# Design review: a nanobody against a Flavobacterium lipocalin-like protein

## The starting design

The starting design is a nanobody (VHH) that reaches its CDR3 loop in among the strands of a lipocalin-like protein from Flavobacterium.

Target: MKKTILVITATTALFFASCADKTNKTEGEATSVESTQAEPEKAAEPEEATIVGTWKLSDIDLGMEAPKGKEQALEDMKKKMIAETVYTFNADGTMTFKNPMVPETPATYTQEDSKIIITDNKTKKAETISVEELTAEKLVLSSEQGGRKAVMTFSK

Starting binder: QVQLVESGGGLVQAGGSLRLSCTASGYISGIFIAAWYRQAPGKERELVAAILIDGSKIYADSVKGRFTISRDNTKNTVSLQMDSLKPEDTAVYYCNAIGSPDGQIFPRSFWGQGTQVTVSS

Here is the predicted structure of the unmutated complex.
């Protein structure tokens, strides 16, 4: 009997399977508005601090005892250092530094482990400096001299 | 490398005068504090005089009015004029500088090897 030919409308079931695939694609495409979720990646930026930036001296320990009679002179030097010392590190490996004793001086730097090697562009002399602390707002540098450690603390 | 070189020491009669000079090799404009110290036999090294980059001066009480520290930026020197010398001024005199003379980032302390001053009576 010809009613068994209505079972060939089972093509409708296969056609709906294709619709289900489209629905999954559509939902996948709609759900791929996850491009909005890409914005949270920006908010989750690394908390890692960088040395790149401009740093102002906030404190200095010269790593030396004030000999008798020199106490006020060293204090005055420290105040002037704090007032006038600025270091700028650039992402391209260039830098500038100035302090009360020298005008703004161009240099280059490299980083290796917890150390910075700074080379004066004019004299070609290199100075190796330890990075004791680096945060987004604080940089602590040190140098050892004759068994004594000098420390400079910077802020942005 | 920064080296400090003293000159002008020697033998002098009591009441006489000497002028010590200290010259830094290299770039001296990076010196914030220059000073003269002295050490007599059997005694500790003591500050005699200091001069800061702004021209401010400090003297030990024992030399006030007799000694004058000065700085000559054109000659890259720091000097100590010593007048009315006494036998108790007999010592090795040392030049000291604190600064960053080669454009180094960290200030450092530098010492000369000393010059003998002998005051005979």
């Amino acid at each position: 009997m010809k009613k068994t030919i209505l079972v060939i409308t089972a093509t409708t079931a296969l056609f709906f399977a294709s619709c289900a695939d489209k629905t999954n694609k559509t939902e996948g495409e709609a759900t791929s508005v996850e491009s909005t979720q890409a914005e949270p990646e920006k908010a989750a930026e690394p908390e890692e601090a960088t040395i790149v930036g401009t740093w102002k001296l906030s404190d200095i320990d010269l790593g030396m005892e004030a000999p008798k009679g020199k106490e006020q002179a060293l204090e005055d030097m420290k105040k002037k250092m704090i007032a006038e010392t600025v270091y700028t590190f650039n992402a391209d490996g260039t830098m500038t530094f100035k302090n009360p004793m020298v005008p703004e001086t161009p240099a280059t730097y490299t980083q290796e482990d917890s150390k910075i090697i700074i080379t004066d562009n004019k004299t070609k002399k290199a100075e190796t400096i330890s990075v004791e602390e680096l945060t987004a707002e604080k940089l602590v540098l040190s140098s050892e001299q004759g068994g004594r450690k000098a420390v400079m603390t910077f802020s942005k | 490398q920064v080296q400090l070189v003293e000159s002008g020491g020697g033998l002098v009669q009591a009441g006489g005068s000497l002028r010590l000079s200290c010259t830094a090799s290299g770039y001296i404009s990076g010196i914030f504090i220059a000073a003269w110290y002295r050490q007599a036999p059997g005694k500790e090294r003591e500050l005699v005089a200091a001069i800061l980059i702004d021209g401010s001066k400090i003297y030990a009480d024992s030399v006030k009015g007799r000694f004058t520290i000065s700085r000559d930026n054109t000659k890259n020197t720091v000097s100590l004029q010593m007048d009315s010398l006494k036998p108790e001024d007999t010592a090795v005199y040392y030049c000291n500088a604190i600064g960053s003379p080669d454009g180094q980032i960290f200030p450092r302390s530098f010492w000369g090897q000393g010059t003998q001053v002998t005051v005979s009576s």

Numbering runs sequentially along each chain, not by an antibody scheme. All structures and binding effects described here are computed, and none is measured in a laboratory.

At the CDR3 tip, I105 lies against target Y87, F97, I118 and I129, with backbone hydrogen bonds to Y87 and E127. F106 covers the target's strands around L141 and M152, and P107 sits among its I60, L62 and nearby methionines. In CDR1, F32 and I33 rest on the helical surface around target M77.

Mutations are always in the binder. Each mutant is built on, and compared with, the parent sequence, meaning the best design up to that point.

## CDR1 and the CDR3 loop

For the binder carrying I58D, D102H and R108P, predicted association is strongly disfavored relative to the parent sequence. No reliable pose emerges, so the new contacts are unknown. The mutant gives up the D102 salt bridge to target K125 and the R108 side chain that lay on Q145. Proline may also constrain CDR3, but the causes cannot be separated.

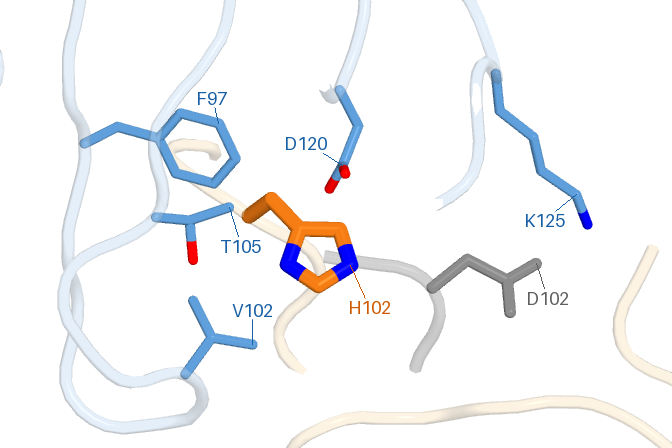
D102H, laid onto the earlier pose near target D120 and K125, with the old side chain gray, the new one orange and target residues blue. The close-ups each come from a single predicted structure, whose polar contacts are dashed; the text goes by what most predictions agree on, which may be fewer bonds.

The F32I, D102E mutant seems, in the model, to bind less strongly than the parent sequence. The smaller I32 keeps target M77 and M101 but no longer reaches D76 or K80. E102 touches T123 instead of pairing with K125, and binder P107 loses M77 and M101.

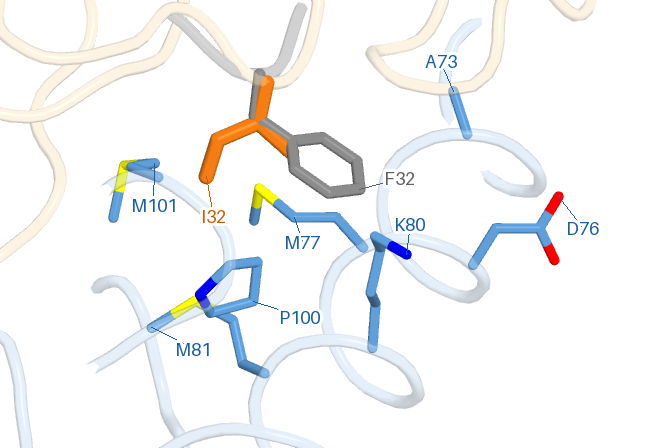
F32I beside target D76, M77, K80 and M101.

If the binder takes on F32I, S100Y, D102E and F106M, its predicted engagement is greatly enhanced, and this becomes the parent sequence. The pose shifts. I32 now meets target L62 and M81 as well, Y100 extends from M101 to M81 and N99, and framework Y37 hydrogen-bonds to target R148. M106 retains most of the phenylalanine's strand contacts and adds a backbone hydrogen bond to E127. Since F32I and D102E fared worse alone, the gain depends on S100Y, F106M or both. A flexible methionine may let the loop seat differently.

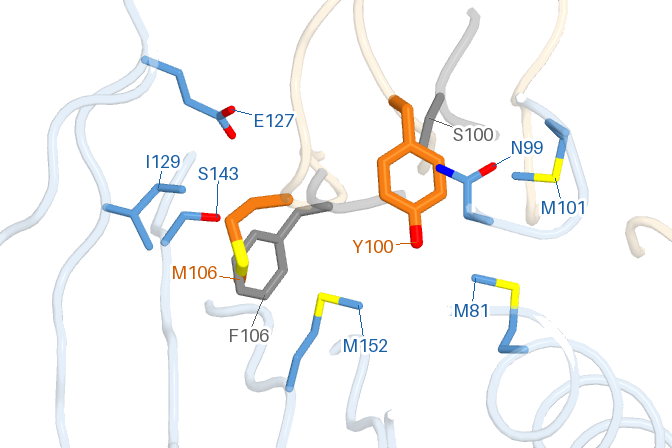
F106M and S100Y with target M81, N99, M101, I129 and M152.

The computed change in binding for I32F, Y100A and M106F is a large decrease. The pose moves again, A100 touches only target M101, and the binder loses its hold on M64 and the Y37 bond to R148. Both phenylalanines are well packed, and F106 keeps the backbone bond to E127, so the overall seating may matter more than local packing.

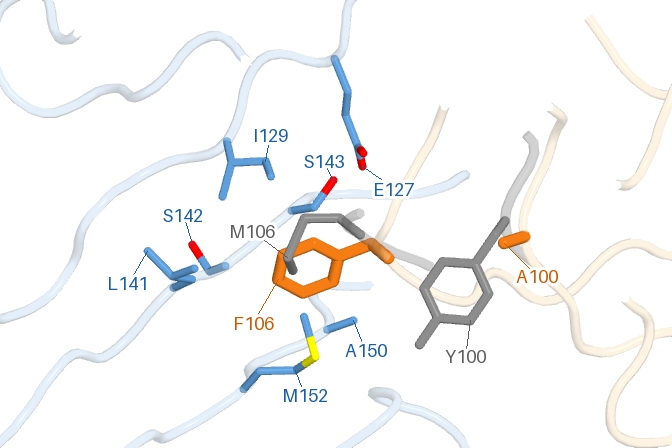
M106F and Y100A, shown with target E127, I129, L141 and M152.

## The CDR3 flank near target Q145 and R148

I58W, E102W, S109N and F110R together are a probable large impairment. W58 adds a hydrogen bond to the backbone of target K68, R110 adds one to Q145, and W102 stays on T123. However, N109 only grazes R148, where serine sat against it, and binder Y37 and N96 both lose their bonds to that arginine. The new polar contacts apparently do not compensate.

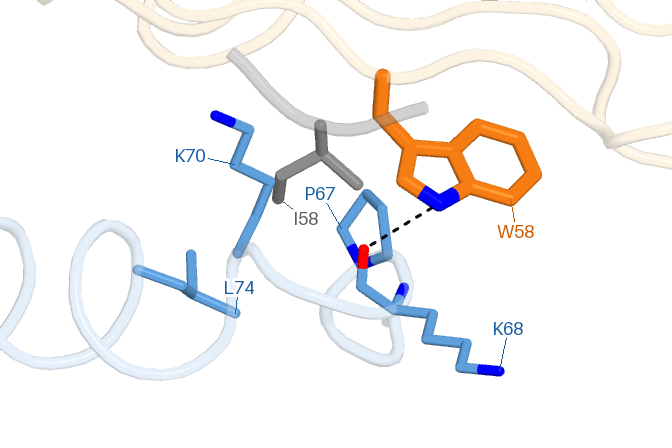
I58W beside target P67, K68 and K70.

With M106Y, P107F and S109H, modelled association is disfavored relative to the parent sequence. Y106 hydrogen-bonds to the target's strand backbone, F107 reaches I60, and H109 leaves R148 for the L62–M64 loop and Q145. Meanwhile binder Y37 loses R148 and L47 loses M64. The added bulk may make local contacts at the framework's expense.

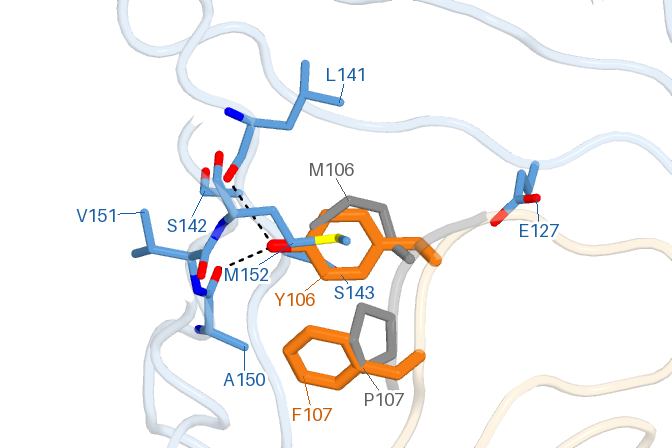
M106Y and P107F with target L141, A150, V151 and M152.

It seems from the prediction that G30A, I32S and S109L make binding much weaker. A30 gains target M101, but S32 is small and polar and abandons the greasy patch of L62, M77 and M81. L109 trades R148 for M64, and the pose shifts. Lost hydrophobic packing is a plausible contributor.

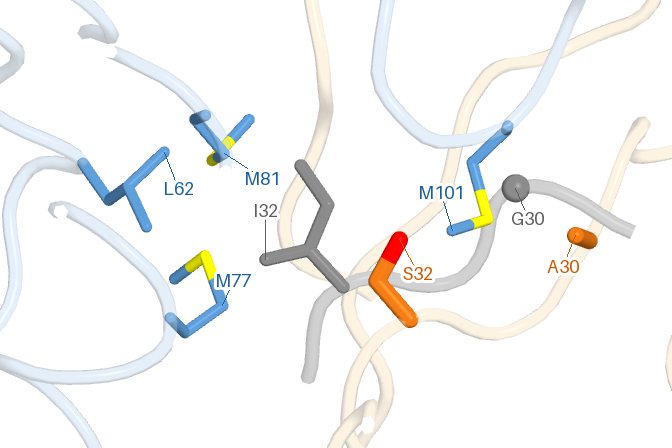
I32S and G30A near target L62, M77, M81 and M101.

If the binder takes on I98T and S109F, engagement will likely be impaired. T98 keeps target L62 but lets go of R148, while F109 spreads over L62 and R148 through A150. Binder I32 loses L62 and M101, and the Y37 bond disappears again, suggesting that the ring displaces its neighbors.

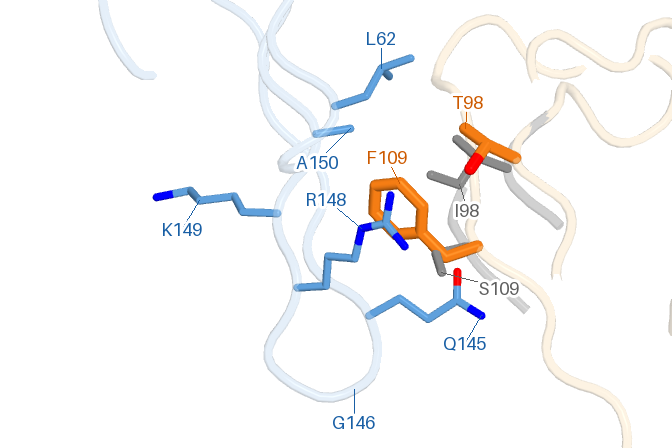
S109F and I98T with target L62, Q145, R148 and A150.

For I105A with S109Y, the predicted change is a large decrease in binding. A105 keeps the backbone bonds to target Y87 and E127 but falls short of I118 and I129. Y109 bonds to the backbone of L62 and G63, and binder E102 pairs with K125. I32 and Y37 suffer the same losses seen with F109.

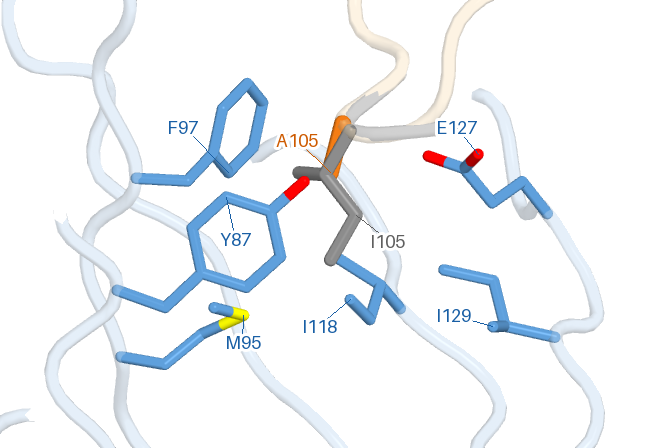
I105A among target Y87, F97, I118 and I129.

The verdict on I33P, P107V and R108Q is probable severe impairment. P33 has no stable contact where isoleucine covered target L62, M64 and M77. V107 stays on hydrophobic surface but loses the backbone bond to S143, and neutral Q108 cannot keep the salt bridge to E127. Binder Y37 and N96 also release R148.

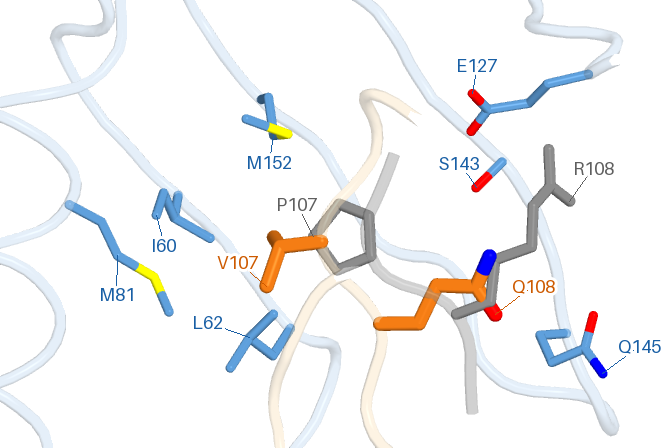
P107V and R108Q with target I60, L62, E127 and S143.

## CDR2 and the CDR3 tip

For the binder carrying D54N and I105A, predicted association is favored, and it becomes the parent sequence. N54 settles on target M77, where aspartate had no lasting contact, and binder L52 and I53 join it. Removing a charge may ease the approach to this hydrophobic surface. A105 again keeps its backbone bonds while giving up I118 and I129. Alanine is evidently tolerable here, which casts suspicion on S109Y in the earlier pairing.

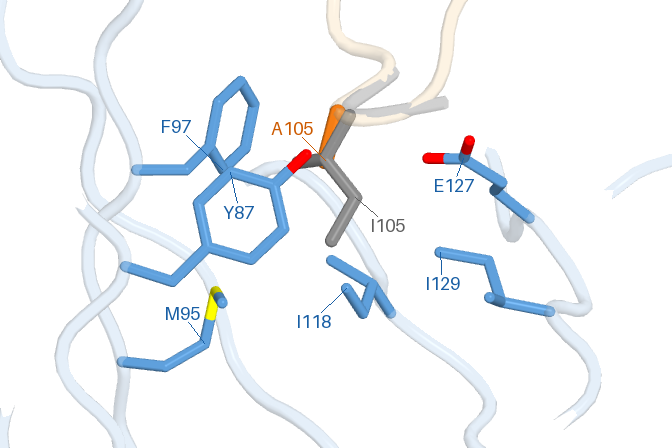
I105A beside target Y87, F97, E127 and I129.

The S29I, I53M, P107D and S109D mutant appears to bind far less strongly in the model. I29 gains target V102, and M53 loses K80. Both aspartates form salt bridges with R148, but the pose shifts and binder residues 32, 33 and 107 all leave target L62. Charge at 107 probably suits its hydrophobic surroundings poorly.

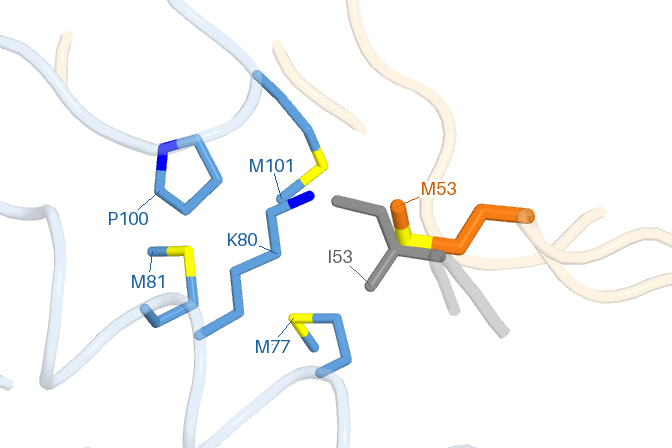
I53M near target M77, K80 and M101.

If the binder takes on Y100T and E102Y, engagement will likely be preserved, and the parent sequence stays. T100 keeps target M101 but drops M81 and N99, while Y102 rests on T123 as glutamate did. Unless the mutations offset each other, neither the ring at 100 nor the charge at 102 is essential.

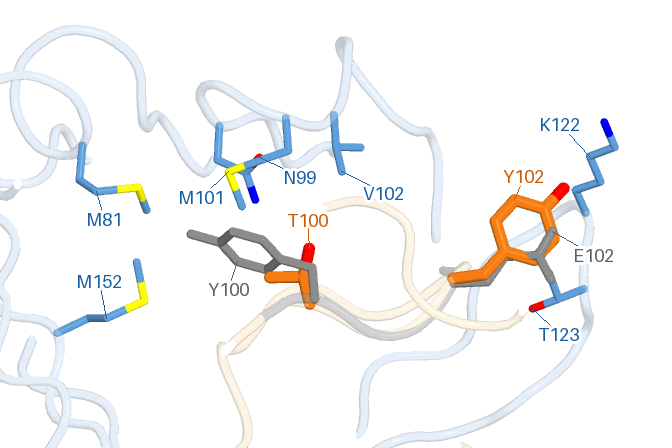
Y100T and E102Y with target M81, N99, M101 and T123.

The expected change for G103R, M106I and R108L is a large decrease in binding. R103 gains a salt bridge to target D120, but L108 forfeits the one to E127, along with a bond to the T128 backbone. Shorter, branched I106 no longer reaches L141, and binder P107 loses its bond to S143. Replacing glycine may also strain the loop.

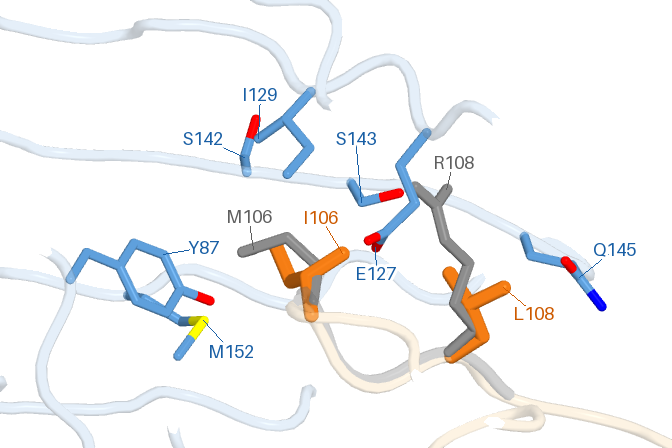
M106I and R108L with target E127, I129, S143 and M152.

I53F, A105V and R108K together are a probable improvement, and the mutant becomes the parent sequence. F53 keeps target M77, K80 and M101 and adds M81 and P100, consistent with the way aromatic rings pack against methionine. V105 recovers I118. K108 loses the T128 bond but preserves the E127 salt bridge. The gain cannot be assigned to any one mutation.

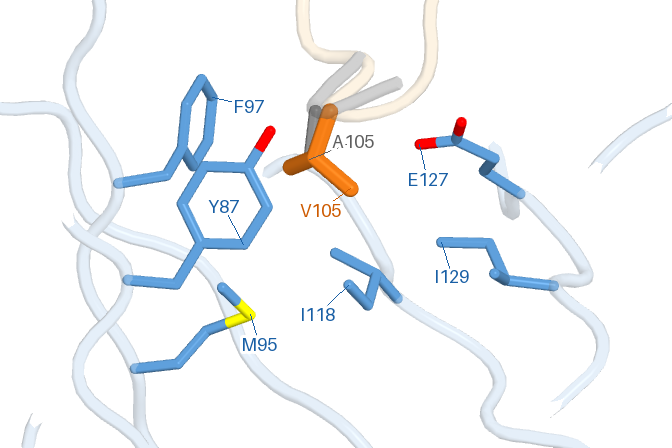
A105V among target Y87, F97 and I118.

## The helical face and the base of CDR3

With F53Y, I98L and S109A, computed association is strongly disfavored relative to the parent sequence. Y53 hydrogen-bonds to the backbone of target A73 and leaves K80, M81, P100 and M101, perhaps because its hydroxyl needs a polar partner. L98 loses R148, and A109 lacks the hydroxyl that serine could offer it. Binder I32 and I33 both come off M77.

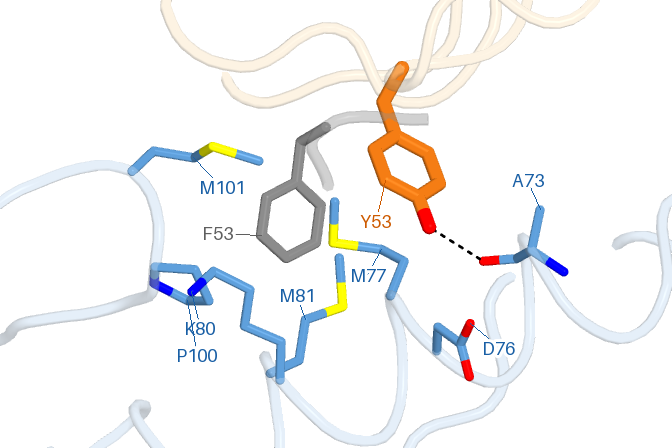
F53Y near target A73, M77, M81 and M101.

It seems that the I32K, I58Y, I98N and F110N mutant binds less strongly, as predicted against the parent sequence. Charged K32 keeps only target M101, and Y58 moves from A73 and L74 toward P67 and K68. N98 and N110 hydrogen-bond to R148 and Q145 respectively, but N98 leaves L62 and binder F53 loses K80 and M81. Polar gains again seem insufficient to replace hydrophobic packing.

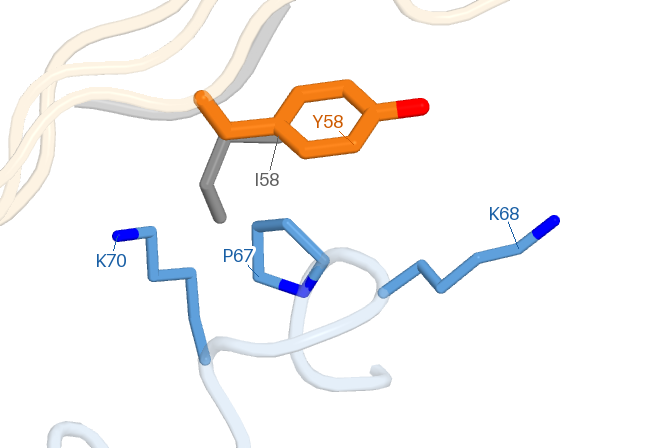
I58Y, with the old binder laid onto the new pose, near target P67, K68 and K70.

## The assembled interface

The best design overall carries F32I, I53F, D54N, S100Y, D102E, I105V, F106M and R108K. Its predicted binding is far better than that of the starting design, and its interface is modelled with confidence.

Final binder: QVQLVESGGGLVQAGGSLRLSCTASGYISGIIIAAWYRQAPGKERELVAAILFNGSKIYADSVKGRFTISRDNTKNTVSLQMDSLKPEDTAVYYCNAIGYPEGQVMPKSFWGQGTQVTVSS

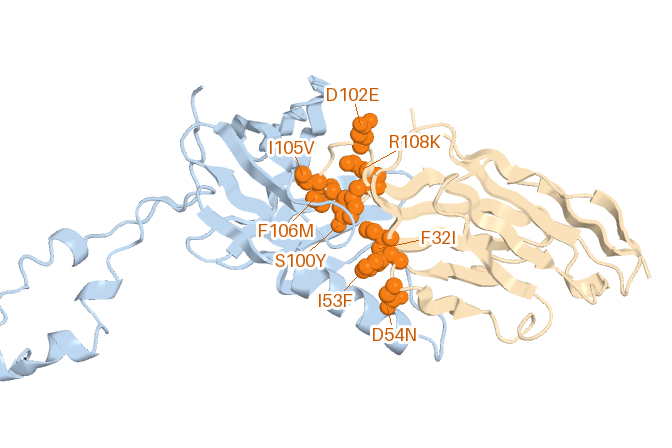
The whole final complex, with the target pale blue, the binder pale orange and side chains that differ from the start as orange spheres.

## What this target wants

The predictions favor a CDR3 tip anchored by backbone hydrogen bonds to target Y87 and E127. Binder position 105 takes a small or medium aliphatic side chain, 106 suits methionine against the strands, and 107 suits proline. Lysine or arginine at 108 pairs with target E127.

They also favor hydrophobic cover over target L62, M64, M77, M81 and M101, supplied by binder I32, I33, F53 and I98, with neutral N54 alongside. Serine at 109 leaves target R148 available to binder Y37 and N96. Every mutant that replaces this serine fares worse, though always with other mutations present. Positions 100 and 102 look more permissive.

Because the mutations come in groups, these preferences are inferences. The predictions argue against polar or charged residues at 32, 98 and 107, tyrosine at 53, bulk at 109 and loss of the positive charge at 108. They give little reason to chase a new hydrogen bond or salt bridge that disturbs the hydrophobic packing or the contacts around target R148.